Client: Here is the target, a glutaredoxin family protein from Gammaproteobacteria: MTAPLLILYVTDGCHLCDTMEDFLKAHEIAFHYVDIASNDALTEEFGWVIPVLKYGDHCLTAPHNYDTLLDQLNLKG

And here is the starting design, an 84-residue minibinder: QSAIDIIKSIMRLVKRAMALTKDPNRVNKSRARRLVRRIRRIVRGRRYHGQSRRIMRMLRRLSAREIQEVWVVANRLLKIARAQ

Where do they meet?

Consultant: The binder's helix 4 lies across the target's loop at Thr11 to Gly13 and the stretch from Asp35 to Ile50. Binder residues Val27, Lys29 and Ala32 gather around the target's Trp48. All structures and binding outcomes here are computed predictions, not measurements.

Client: Take S9D. The binder's Ser9, in helix 1, has no steady target contact.

Consultant: Computed binding is essentially unchanged, so Ser9 stays. Asp9 finds no partner either, and probably lies too far away to matter.

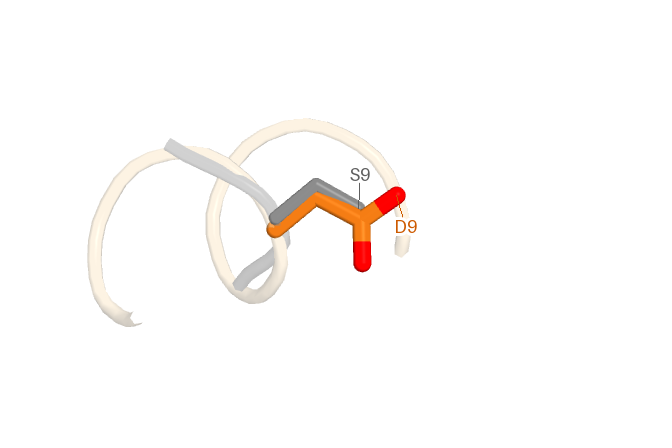
S9D, with no target residue near enough to draw; close-ups show old side chains in gray, new ones in orange and target residues in blue. Throughout, dashed lines are the polar contacts of just the one model drawn; the text follows the consensus of the predictions, so the two can differ.

Client: What about V72Y? Val72, in helix 4, rests against the target's Ile36, Thr43 and Gly47.

Consultant: The predicted effect is strongly negative, and the variant cannot be placed on the target with confidence. Valine probably fills a hollow too small for a tyrosine ring.

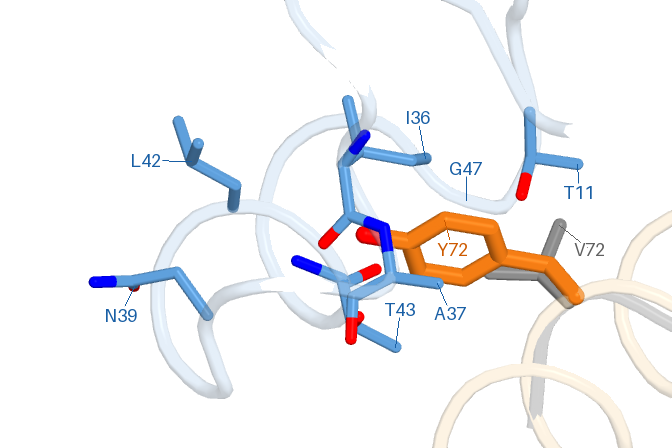
V72Y, laid onto the earlier design's pose, with target Ile36, Thr43 and Gly47.

Client: And E69V? Glu69, also in helix 4, touches the target's Gly47 and Trp48.

Consultant: Computed binding goes up, making this the best design so far. Val69 keeps the Trp48 contact, and the binder's Asn75 gains a hydrogen bond to target Thr11. Removing a negative charge near the target's Glu44 may be what helps.

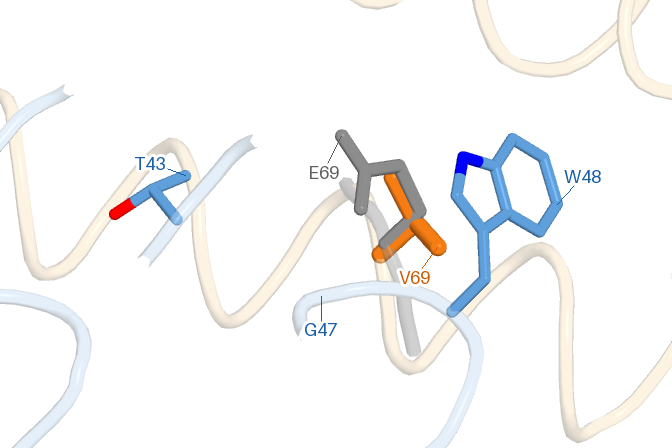
E69V, with target Thr43, Gly47 and Trp48.

Client: How does R65E+R76L fare? In helix 4, Arg65 lies against target Trp48 and hydrogen-bonds to its backbone. Arg76 bonds to the backbone of target Ala37 and Ser38, touches Asn39 and forms a salt bridge with Asp40.

Consultant: Computed binding falls sharply, and no reliable pose emerges. Losing two positive charges against an acidic target is a plausible cause, but this variant cannot divide the blame.

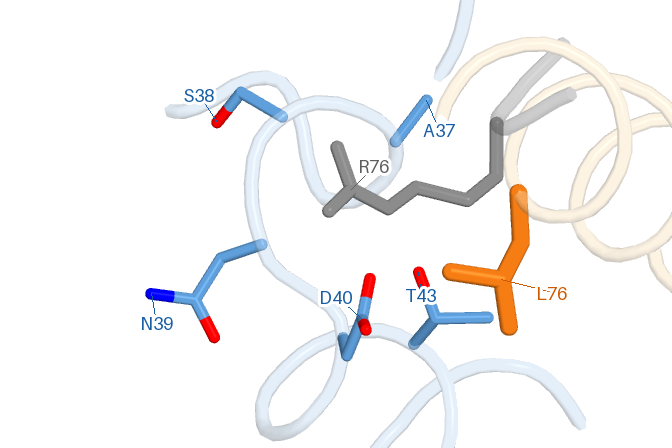
R76L, with target Ala37, Ser38, Asn39 and Asp40.

Client: Consider Q68T+K79R, both in helix 4. Gln68 touches target Ile50 and hydrogen-bonds to the backbone there and at Gly47. Lys79 pairs with target Asp35 and touches Ala37.

Consultant: The predicted effect is neutral, and neither swap is kept. Thr68 still touches Ile50 without the hydrogen bonds, while Arg79 preserves the salt bridge. Gln68's bonds may be dispensable, though the swaps could offset each other.

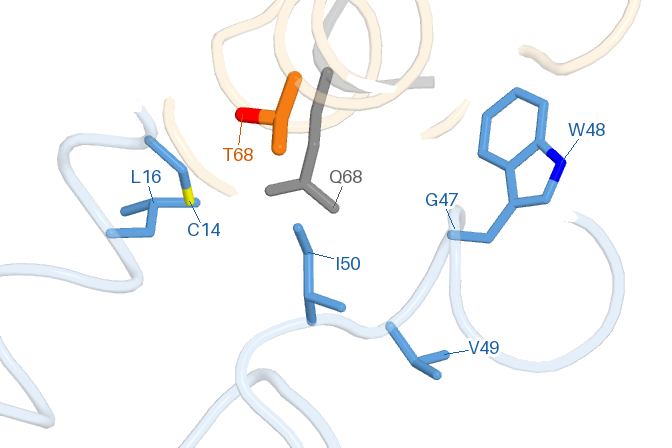
Q68T, with target Gly47, Trp48, Val49 and Ile50.

Client: What about R65E alone, replacing that arginine at the target's Trp48?

Consultant: Computed binding goes down. Glu65 only grazes Trp48, and binder Asn75 loses its bond to Thr11. A shorter, negative side chain seems a poor match here. The drop is milder than with R65E+R76L, suggesting that losing Arg76 adds its own cost.

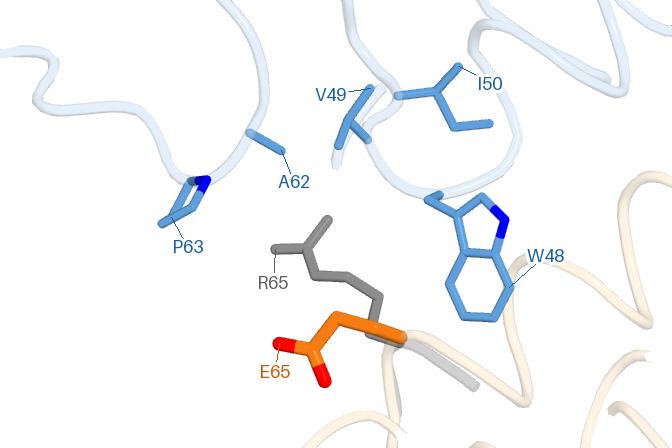
R65E, with target Trp48, Val49, Ile50 and Ala62.

Client: And R38L+V69Y? The binder's Arg38, in helix 2, has no steady target contact, while Val69 touches target Trp48.

Consultant: The predicted effect is strongly positive, and this becomes the best design so far. Tyr69 lies against the target's Gly47 and Trp48 and hydrogen-bonds to Glu44, while binder Gln68 gains a bond to Trp48's backbone. Leu38 stays off the interface. Tyrosine's broad ring and polar tip make it the likelier contributor, but neither swap is isolated.

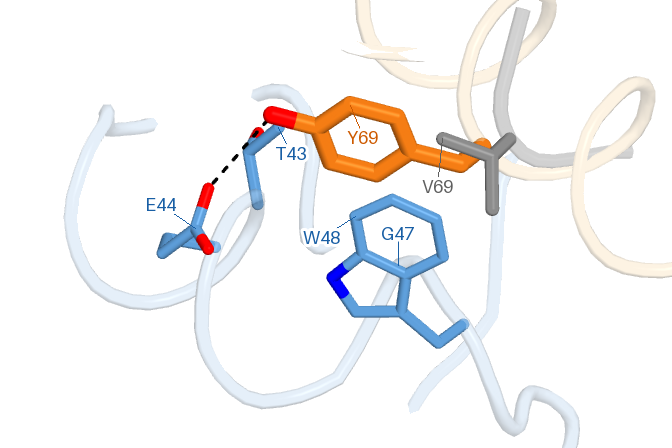
V69Y, with target Glu44, Gly47 and Trp48.

Client: What does K15R do? Lys15, in helix 1, just brushes the target's Gly13.

Consultant: Computed binding holds about level, and the swap is not kept. Arg15 makes no steady contact, so this looks like an even trade of charges at the rim.

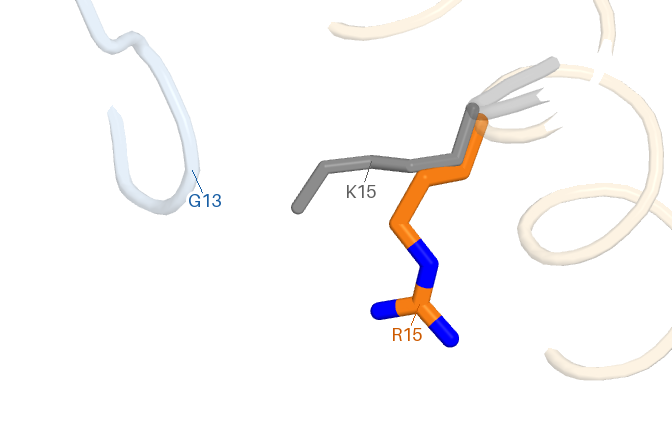
K15R, with target Gly13.

Client: And Y69P, replacing the tyrosine that meets the target's Glu44, Gly47 and Trp48?

Consultant: Here the predicted effect is negative. Pro69 touches only Trp48, and the binder's Arg33 loses a salt bridge to Glu44. Both the missing ring and proline's tendency to distort helices could contribute.

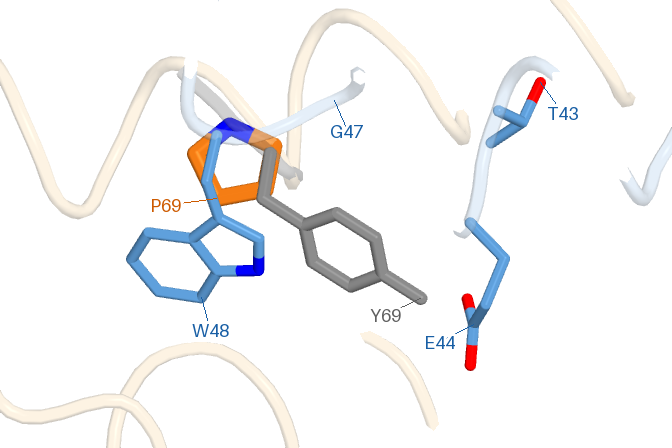
Y69P, with target Glu44, Gly47 and Trp48.

Client: Take R76N+K79H. Arg76 spans the target's Ala37 to Asp40, and Lys79 pairs with Asp35.

Consultant: Computed binding goes down steeply. Asn76 hydrogen-bonds to target Asp40 and Ala37's backbone, and His79 to Ser38's backbone, but both salt bridges vanish, as do binder Gln68's backbone bonds. Shorter, largely neutral side chains appear unable to replace the charge pairs, though their separate costs are unknown.

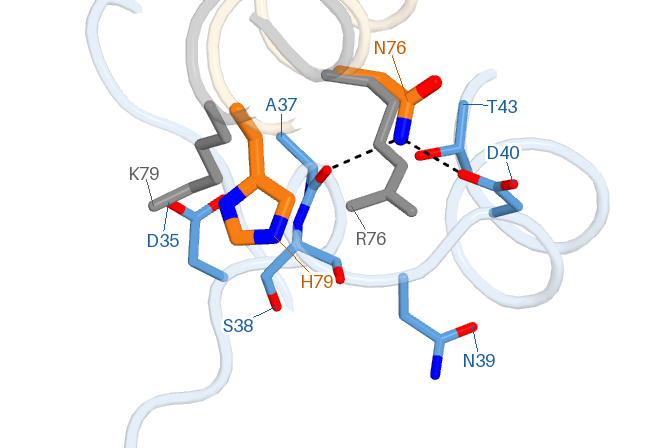
R76N+K79H, with target Asp35, Ala37, Ser38 and Asp40.

Client: What about K29I? Lys29, in helix 2, leans on the target's Trp48.

Consultant: The swap lowers computed binding. Ile29 still touches Trp48, so the contacts don't explain it. Lysine's charge or flexibility may suit the spot better.

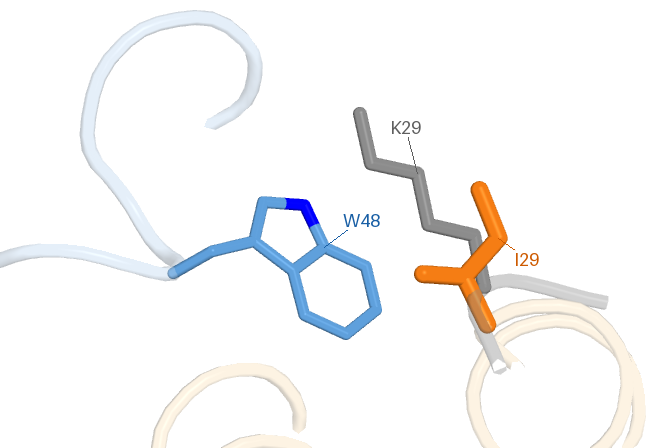
K29I, with target Trp48.

Client: And A32I? Ala32, a turn further along, also touches that tryptophan.

Consultant: Its predicted effect is negative. Ile32 keeps the contact, and binder Arg65 settles against Trp48 too, so no lost contact accounts for it. A branched side chain may crowd the ring.

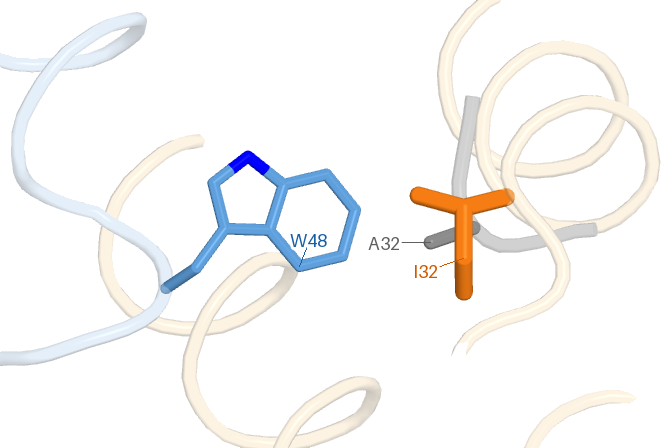
A32I, with target Trp48.

Client: How about V72N, at the valine among the target's Ile36, Thr43 and Gly47?

Consultant: There is a large fall in computed binding. Asn72 hydrogen-bonds to Gly47's backbone but leaves Thr43, and binder Gln68 loses its backbone bonds. Taken with V72Y, this suggests the hollow needs something both compact and nonpolar.

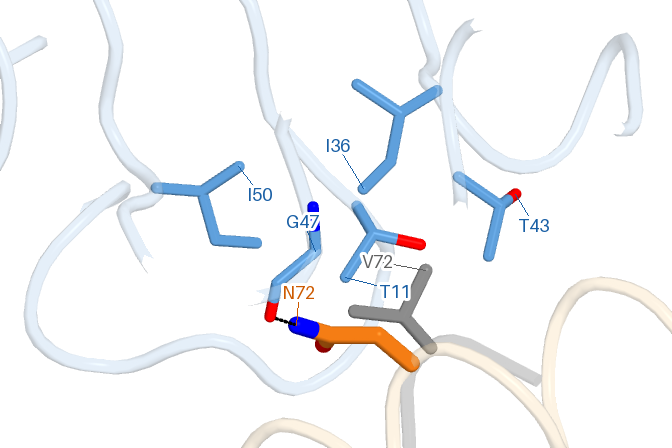
V72N, with target Ile36, Thr43 and Gly47.

Client: And R65H? In the best design so far, Arg65 only skims the target's Trp48 and Val49.

Consultant: Computed binding goes down. His65 also skims Trp48, so contacts say little. Since glutamate is disfavored too, arginine's positive charge or reach may be what matters.

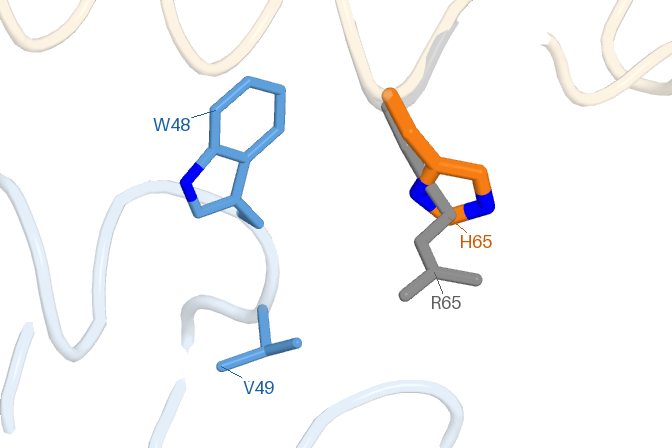
R65H, with target Trp48 and Val49.

Client: Consider Y69W+W71F+R76Y, all in helix 4. Tyr69 bonds to target Glu44, Trp71 touches Gly13 and bonds to Asp12's backbone, and Arg76 holds Ala37 to Asp40.

Consultant: The predicted effect is heavily negative. All three new rings touch the target, but the hydrogen bonds at these positions disappear, along with the Asp40 salt bridge. Packing seems not to replace those polar contacts, though no single swap can be blamed.

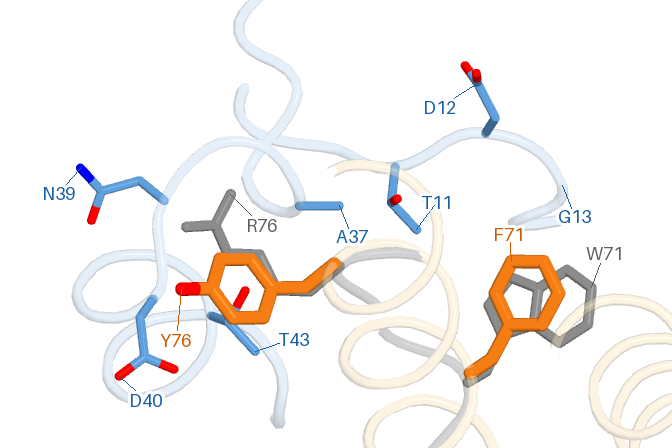
R76Y and W71F, with target Asp12, Gly13, Ala37 and Asp40.

Client: What about M11K+Q68R? The binder's Met11, in helix 1, has no steady target contact. Gln68 touches target Ile50 and bonds to the backbone of Gly47 and Trp48.

Consultant: Computed binding hardly moves, and neither swap is kept. Lys11 finds no partner, and Arg68 gives up the bonds to touch target Leu16. Binder Val72 and Asn75 gain contacts with target Thr11, which may compensate. Position 68 again looks tolerant.

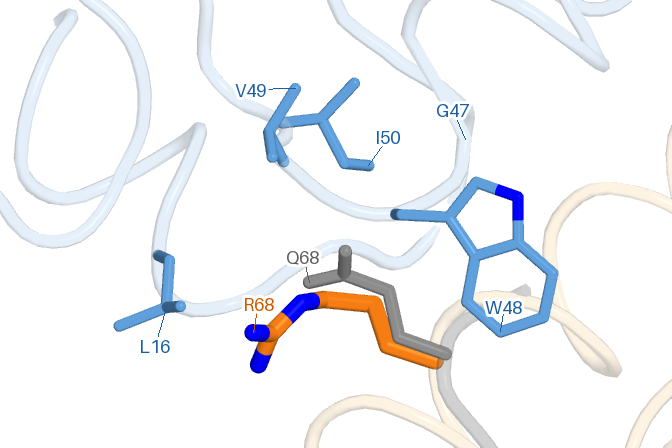
Q68R, with target Leu16, Gly47, Trp48 and Ile50.

Client: And M11K+K15R+V27I? Met11 is off the interface, Lys15 brushes target Gly13, and Val27, in a loop, touches target Trp48.

Consultant: Computed binding goes up, giving a new best design so far. Ile27 stays on Trp48, Arg15 hydrogen-bonds to Gly13's backbone, and Lys11 has no steady contact. Binder Arg65 now touches target Ala62, while Val72 and Asn75 engage Thr11. The earlier neutral predictions involving K15R and M11K hint at the larger Ile27, but the combination could be responsible.

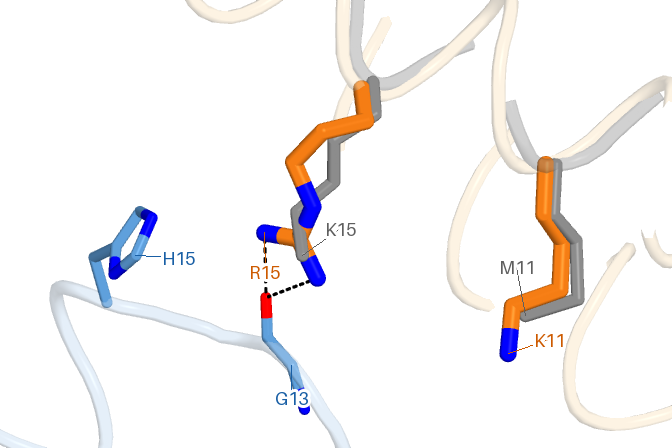
K15R and M11K, with target Gly13 and His15.

Client: Which design comes out best overall?

Consultant: That one, carrying M11K+K15R+V27I+R38L+E69Y relative to the start. Its computed binding is far higher, and its interface is predicted with confidence.

Its sequence is: QSAIDIIKSIKRLVRRAMALTKDPNRINKSRARRLVRLIRRIVRGRRYHGQSRRIMRMLRRLSAREIQYVWVVANRLLKIARAQ

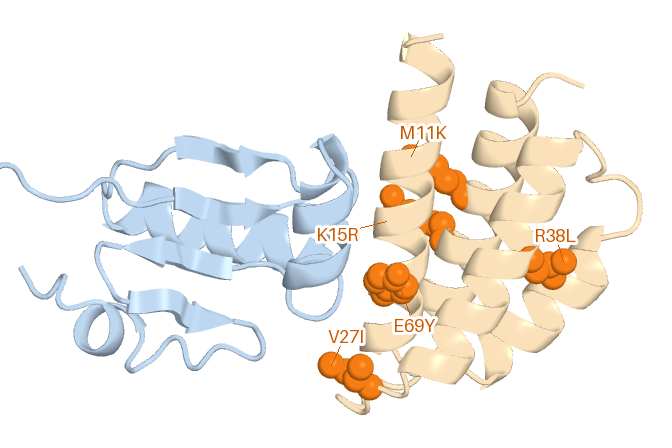
The final complex, with the target pale blue, the binder pale orange and side chains that differ from the start as orange spheres.

Client: So what does this target want from a binder?

Consultant: The predictions favor helix 4 as the main contact surface, with a compact, nonpolar Val72 against the target's Ile36, Thr43 and Gly47. They favor long, positive side chains facing its acids: Arg76 at Asp40, and lysine or arginine at 79 for Asp35. Arginine is also preferred at 65. Tyr69 covers the target's Gly47 and Trp48 while bonding to Glu44, and Trp71 and Asn75 bond to the Thr11–Asp12 loop, though their individual worth is untested. Around Trp48, the best design uses Ile27, Lys29 and a small Ala32. Binder positions 9 and 68 appear more forgiving.

The predictions disfavor a bulky or polar residue at 72, glutamate or proline at 69, isoleucine at 29 or 32, and trading away the positive charges along helix 4.